Recognition of a sulfur carrier protein by a minibinder

A serine, set just after a proline, is the only helical residue in this site on the sulfur carrier protein. Around it lie loops and a stretch of sheet bearing valines, a leucine, an isoleucine and a tyrosine, with glutamates nearby. Every structure and outcome described here was computed, and none rests on a binding measurement.

Target sequence: MAEISVVLPSVLQPLAGGQSVLTTPADGAVTVGRLLDSVTGTYPVLARRLRDETGALRRYVNIYVNGEEVRRLRGLDTEVSAGQEVLIIQSVAGG

Starting binder, 77 residues: MSSPMVLEVIYDEKKKLYNVELVYFHNGKPILGHIKLSRDGNELEIVSAYGQFNKLTDEEKKQMDKDIIEHMKRYLN

Backbone model:
Amino acid sequence: MAEISVVLPSVLQPLAGGQSVLTTPADGAVTVGRLLDSVTGTYPVLARRLRDETGALRRYVNIYVNGEEVRRLRGLDTEVSAGQEVLIIQSVAGG
Amino acid sequence: MSSPMVLEVIYDEKKKLYNVELVYFHNGKPILGHIKLSRDGNELEIVSAYGQFNKLTDEEKKQMDKDIIEHMKRYLN
């Protein structure tokens, strides 16, 4: 079973049990939105840190799939496949 | 060409080192890295660096180090 890896910056790691990388099995392409649901399922504080109450990515959160920022693609509908790397970056709080 | 994006800077008083988390852009693609910097007066030195650098050649890492030091001189001064 191939996996998708989600890399976390230091500021988010405490919210994910101290892990720097979260992984989830992938049987094909999944959207970024579903990927986030999968990897934050046991980390509700992390989930709220990444998305607001409407489900949108927070403005200070950027997600890159294979080096491309998802807002320049299809946002949360951007597809991710096994073997691709997802990087989450949170800019300095208060912008 | 893009300036690095600094995410976090923490000074380790025991080791006298700055622990820096940053994003370095290589050909427009972000690389998350962790750098330890020592300061001697106006000079900075990278003591160690690791992260998502495994796809960079030695020459690319050398250029990255120069770019990081140049940026961090402005950031810390």

In the starting model, the binder's E21 hydrogen-bonded to the target's S10, and its L7, V23, P30 and L32 covered a patch formed by the target's Y64, L87 and I89. Each candidate was made from the best design so far, called the baseline. All substitutions were in the binder, and target residues are identified as such.

1. K29W replaced a lysine on the third strand that lay against the target's G67 and formed a salt bridge with target E68. Predicted binding was improved, and the candidate became the baseline. The tryptophan kept the glycine contact but gave up the salt bridge. Elsewhere, binder L32 reached target I89, and binder Y50 settled on target V7 and V21. This added nonpolar contact may have outweighed the lost charge pair.

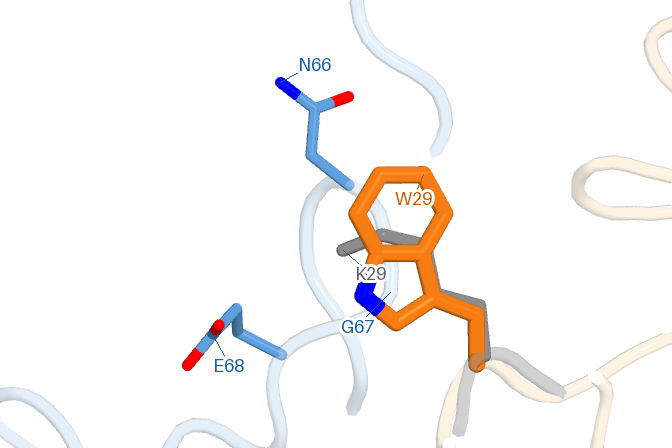
K29W is shown beside target N66, G67 and E68, with the old side chain gray, the new one orange and target residues blue. Throughout, dashed lines are the polar contacts of just the one model drawn; the text counts only contacts that most of the models share.

2. M1D/H34N changed the terminal methionine, which had no lasting target contact, and a third-strand histidine that hydrogen-bonded to target S10. Predicted affinity rose, and both substitutions were carried forward. D1 stayed clear of the target, and N34 only grazed the serine. Binder Y50 extended its contact to target E85, while L32 lost target I89. The histidine's hydrogen bond was evidently dispensable, though the gain could not be assigned to either substitution.

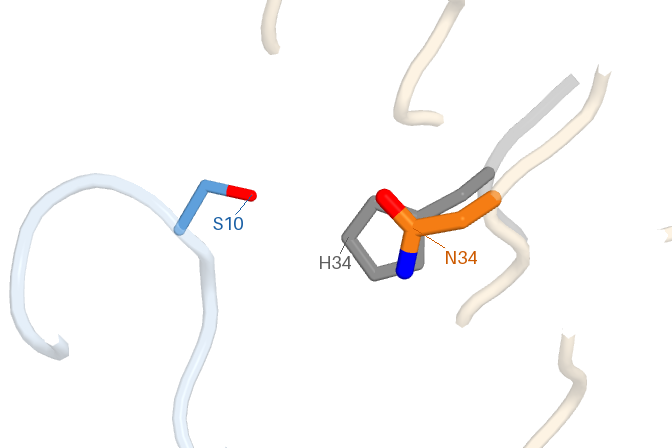
H34N is shown with target S10.

3. M5D/V23S/L32A/Q52W altered four contacting residues. M5 had brushed target I89, V23 had packed against it, L32 had rested on target P9 and L87, and the loop residue Q52 had hydrogen-bonded to target N66. The candidate came out far behind in the prediction and was dropped. No reliable arrangement of the complex emerged. Stripping nonpolar cover from the target's sheet was a plausible cause, but the bulky tryptophan could also have contributed.

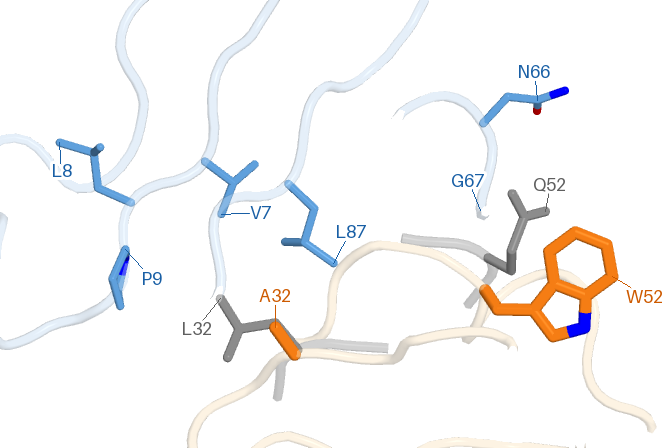
L32A and Q52W are shown with target V7, L8, P9, N66, G67 and L87.

4. W29K/S48K/D67E returned lysine to position 29, where tryptophan had lain on target G67, and changed a fourth-strand serine and a helix aspartate that had no persistent target contacts. Predicted binding was improved, giving a new baseline. K29 recovered the salt bridge to target E68 and still touched the glycine. K48 just reached target S20, and E67 made no contact. The charge pair may have helped now that Y50 was seated, although it was not tested alone. Exchanges in both directions at position 29 had thus accompanied gains, a sign that context mattered.

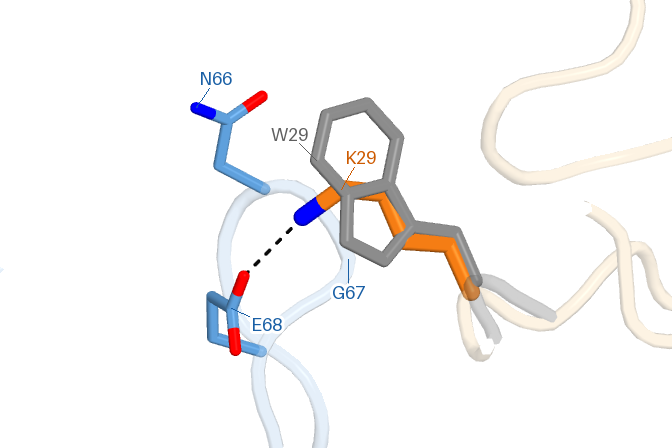
W29K is shown with target N66, G67 and E68.

5. E8Y/V23M/Q52G replaced a glutamate that skimmed target S10, the second-strand valine on target I89, and a glutamine in light contact with target N66 and G67. Predicted affinity fell sharply, and the baseline stood. M23 still packed on the isoleucine, whereas Y8 and G52 held no contact. The few contacts lost hardly explained so large a fall. Methionine may have fitted less well than the compact valine, or glycine may have loosened its loop.

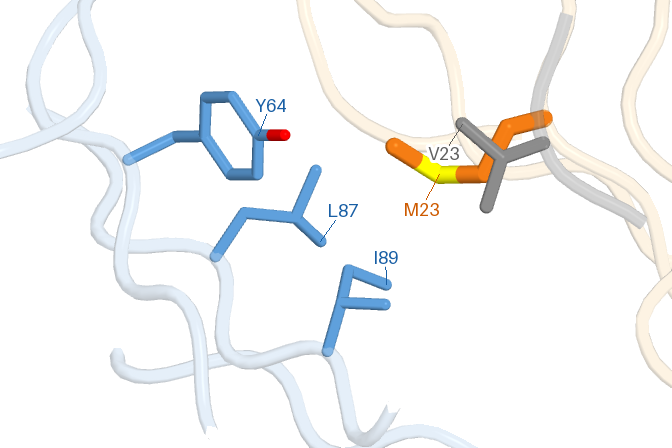
V23M is shown with target Y64, L87 and I89.

6. G33L added a side chain at a third-strand position that had no regular contact with the target. Predicted binding was essentially unchanged, and the substitution was not retained. The leucine did not engage the target either. Although it neighbored the interface residue L32, adjacent side chains in a strand usually point to opposite faces, which may explain the lack of effect.

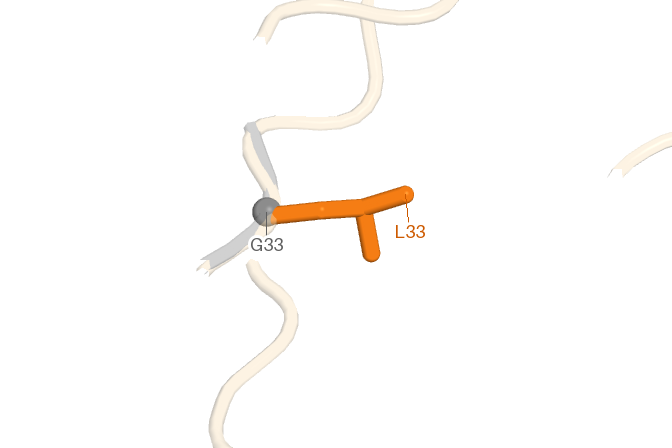
G33L is shown, with no target residue near enough to be drawn.

7. Y50K exchanged the fourth-strand tyrosine that lay across target V7, V21 and E85. The substitution was expected to reduce affinity greatly and was set aside. Lysine found no stable partner, despite the acidic residue available. The backbone of binder G51 also lost its hydrogen bond to target E85, and a new bond from Q52 to that glutamate did not compensate. The broad ring probably both covered the valines and positioned the following loop, tasks poorly suited to a flexible, charged chain.

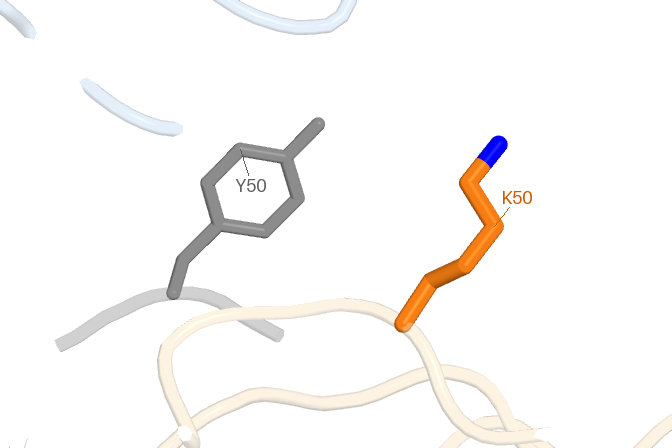
Y50K is shown with the old binder laid onto the new pose and no target residue close enough to appear.

8. E21F replaced the second-strand glutamate that packed against target P9 and S10 and hydrogen-bonded to both the backbone and the side chain of the serine. Predicted binding was strongly reduced, so the glutamate stayed. Phenylalanine still touched the serine but lost both bonds and the proline contact, and binder P30 came away from target L87. The first turn of a helix exposes backbone NH groups, which a carboxylate can satisfy along with a serine hydroxyl. A phenyl ring can do neither, the likely reason for the loss.

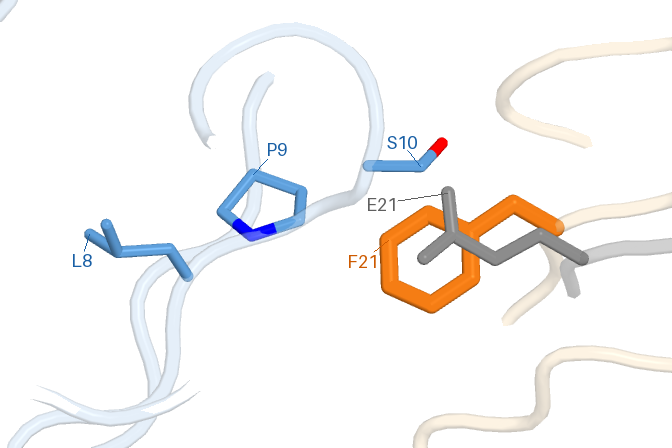
E21F is shown with target L8, P9 and S10.

9. R39E/L44F reversed a loop charge and enlarged a fourth-strand leucine, neither of which had been in sustained contact with the target. The candidate came out about level in the prediction, and the baseline was kept. Both new side chains remained off the interface, which presumably accounted for the tolerance.

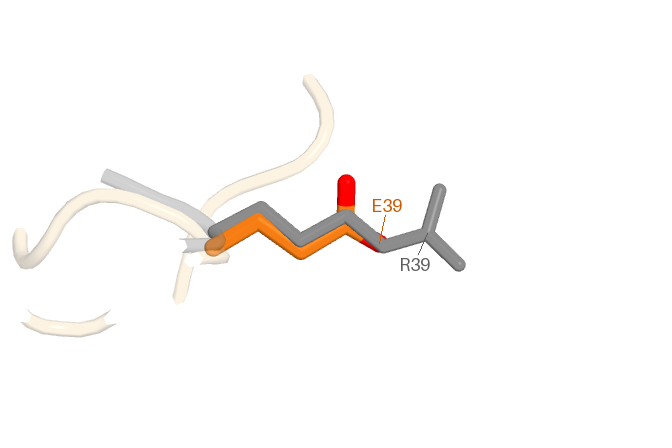
R39E is shown, with no target residue within drawing range.

10. E8R/E21W/G51D/K55G removed the hydrogen bonds of E21 to target S10 and changed the glycine whose backbone bonded to target E85. E8 and K55 had only glanced off target S10 and N66, respectively. Predicted affinity fell steeply, and the candidate was discarded. The binder could not be placed with confidence. Loss of the carboxylate at position 21 may have been enough, and an aspartate near target E85 could have added repulsion.

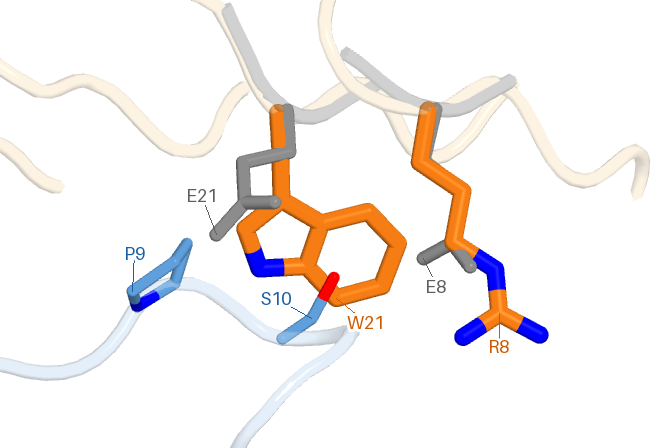
E21W and E8R are shown with target P9 and S10, the variant being laid onto the earlier design's pose.

11. E21F/G51K/Q52Y again replaced the glutamate on target P9 and S10, together with the glycine bonded to target E85 and the glutamine at the edge of target N66 and G67. This candidate fell far behind in the prediction and was not adopted. Its docking was too uncertain for contacts to be read. E21F had been damaging alone, and the two loop substitutions offered no rescue, even with a positive charge introduced near the target's glutamate.

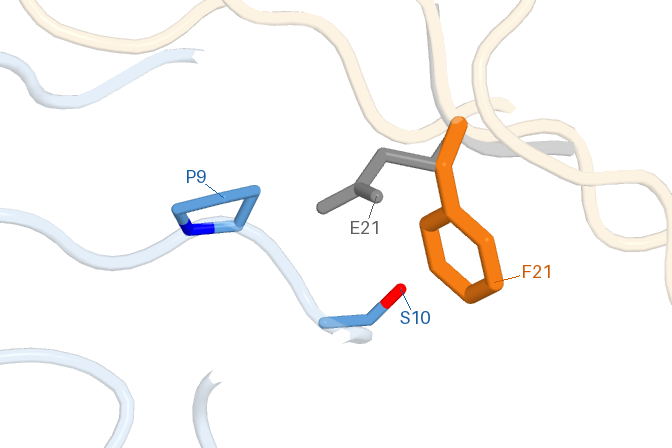
E21F is shown with target P9 and S10, after overlay of the variant on the earlier design's pose.

12. L7M/E21L/L32D changed a first-strand leucine that lightly touched target P9 and Q90, the glutamate bonded to target S10, and the leucine on target L87. Predicted binding was greatly reduced, leaving the baseline in place. No dependable binding mode was found. The candidate put a hydrocarbon where hydrogen bonds had been and a charge where nonpolar packing had been, and either mismatch could have been responsible.

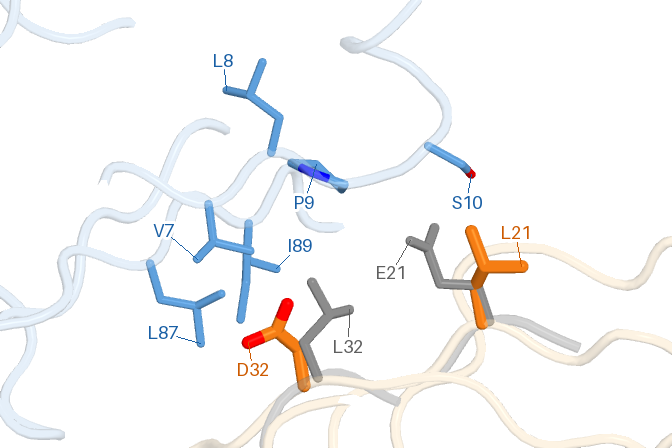
E21L and L32D are shown on the earlier design's pose with target V7, L8, P9, S10, L87 and I89.

13. L7Y/K29R/L32E/Y50L left E21 intact. L7 had bordered target P9 and Q90, K29 had met target G67 and E68, L32 had covered target L87, and Y50 had spanned target V7, V21 and E85. The set was expected to reduce affinity severely and was rejected. Again the model settled on no credible complex. A charge facing the target's leucine and the loss of the tyrosine ring were both likely liabilities, and E21 was apparently unable to hold the interface unaided.

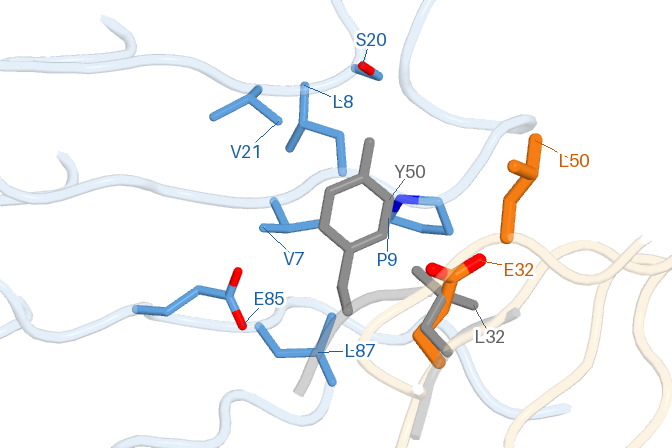
Y50L and L32E are shown on the earlier design's pose with target V7, L8, P9, S20, V21, E85 and L87.

14. P4I/H26L/G33L/L44F placed hydrophobic residues at one position on each of the four strands, none of which had kept contact with the target. The candidate came out ahead in the prediction and became the baseline. The new side chains made no lasting contacts themselves, but binder F25 now packed on target Y64. The effect was probably indirect, perhaps through a better-ordered sheet, since isoleucine suits a strand better than proline does. G33L and L44F had appeared earlier in neutral candidates, but no single substitution could be credited.

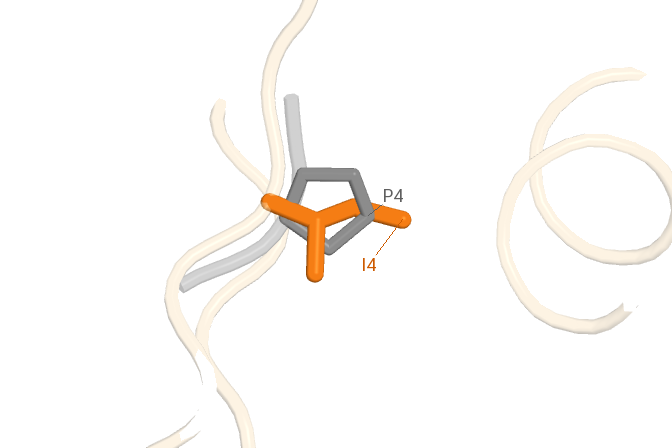
P4I is shown, with no target residue lying close enough to be included.

15. L7I/E8K/V23L changed the leucine that fringed target P9, Q90 and V92, the glutamate beside target S10, and the valine on target I89. Predicted affinity fell, and none of the three was kept. I7 and K8 only brushed the serine, while L23 still packed on the isoleucine. Binder F25 lost target Y64, and P30 lost target G67. A longer side chain at position 23 may have nudged the sheets apart, in keeping with the methionine candidate, though neither was examined alone.

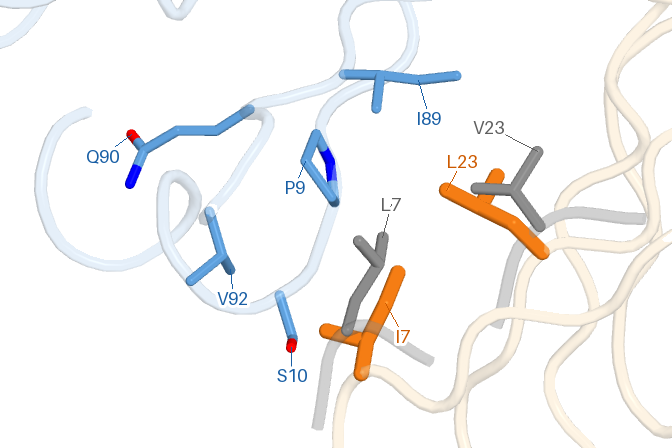
L7I and V23L are shown with target P9, S10, I89, Q90 and V92.

16. K29R/P30A/N34I/Q52S replaced the lysine on target G67 and E68 and the proline nestled among target Y64, G67, L87 and I89. N34 had grazed target S10, and Q52 had packed on target G67. Predicted binding was reduced, and the baseline held. R29 touched target E68 without a salt bridge, I34 made no contact, and S52 only skirted target N66 and G67. A30 kept target Y64 and gained a backbone-to-backbone hydrogen bond with target G67, but lost target L87 and I89. The new bond apparently did not repay the lost packing and charge pair.

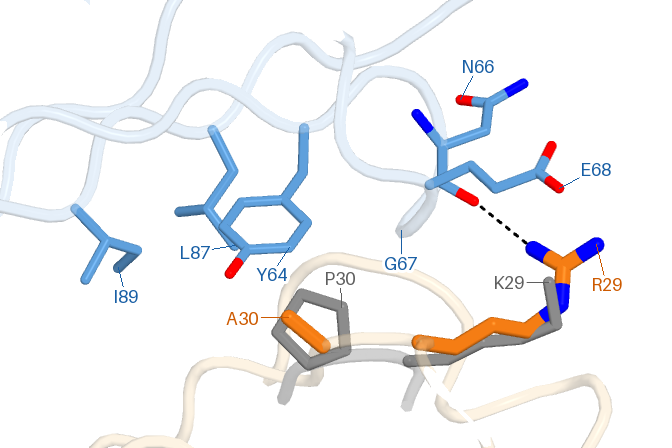
P30A and K29R are shown with target Y64, N66, G67, E68, L87 and I89.

17. E21K/P30E/K48A reversed the charge facing target S10, made an acid of the proline on target Y64, G67, L87 and I89, and shortened a lysine in marginal contact with target S20. Predicted affinity fell heavily, and the candidate was abandoned. No trustworthy placement was obtained. Lysine cannot accept the hydrogen bonds that glutamate did, and a carboxylate at position 30 would have faced a largely nonpolar patch, so either could have explained the result.

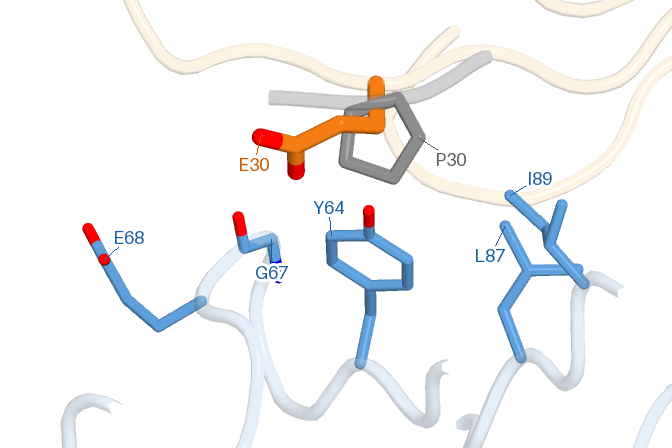
P30E is shown on the earlier design's pose with target Y64, G67, E68, L87 and I89.

18. L26H/K48S/E67D restored three starting residues. Of those replaced, only K48 had reached the target, lightly, at its S20. Predicted binding was about the same, and the baseline was retained. None of the restored residues held a contact. Binder E8 gained a hydrogen bond to target S10, while F25 left target Y64. Unless these changes offset each other, the three positions and the F25 contact mattered little, which would point to K29 as the useful part of candidate 4.

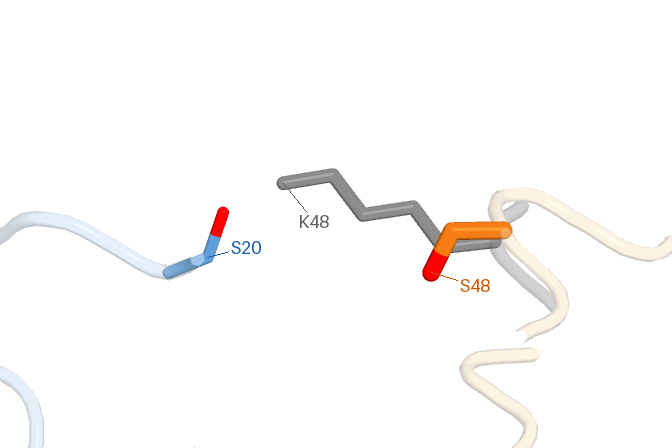
K48S is shown with target S20.

The best design was candidate 14, which came out far ahead of the start in the prediction and had a confidently modelled interface. It carried M1D/P4I/H26L/G33L/H34N/L44F/S48K/D67E. None of these new side chains made a firm target contact, so the gain seemed to come from better presentation of residues already there.

Final binder: DSSIMVLEVIYDEKKKLYNVELVYFLNGKPILLNIKLSRDGNEFEIVKAYGQFNKLTDEEKKQMDKEIIEHMKRYLN

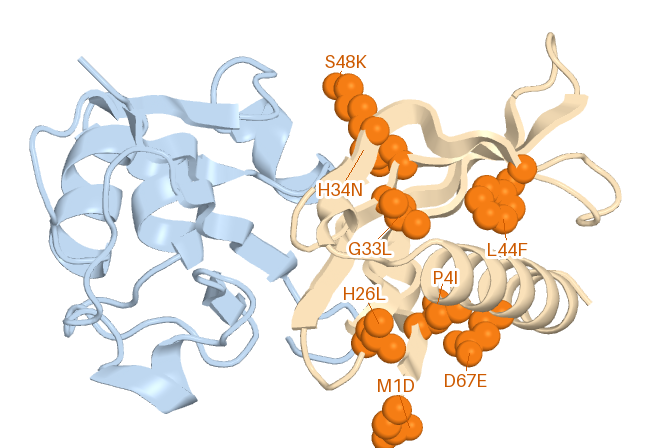
The final complex is shown with the target pale blue, the binder pale orange and the side chains that differ from the start as orange spheres.

The predictions favored two anchors above all, each supported by a single substitution: a glutamate at binder position 21 to hydrogen-bond with target S10, and a tyrosine at position 50 to cover target V7 and V21, followed by G51 with its backbone bonded to target E85. On evidence from combined substitutions, they also favored compact nonpolar side chains over the target's sheet, with V23 on target I89, L32 on target L87, and P30 among target Y64, G67, L87 and I89. At the rim, K29 paired with target E68, although tryptophan was also accommodated there, while Q52 on target G67 and F25 on target Y64 completed the interface. The changes to avoid, by these predictions, were hydrophobic or basic residues at position 21, loss of the ring at 50, acids or truncation at 30 and 32, and probably any departure from valine at 23.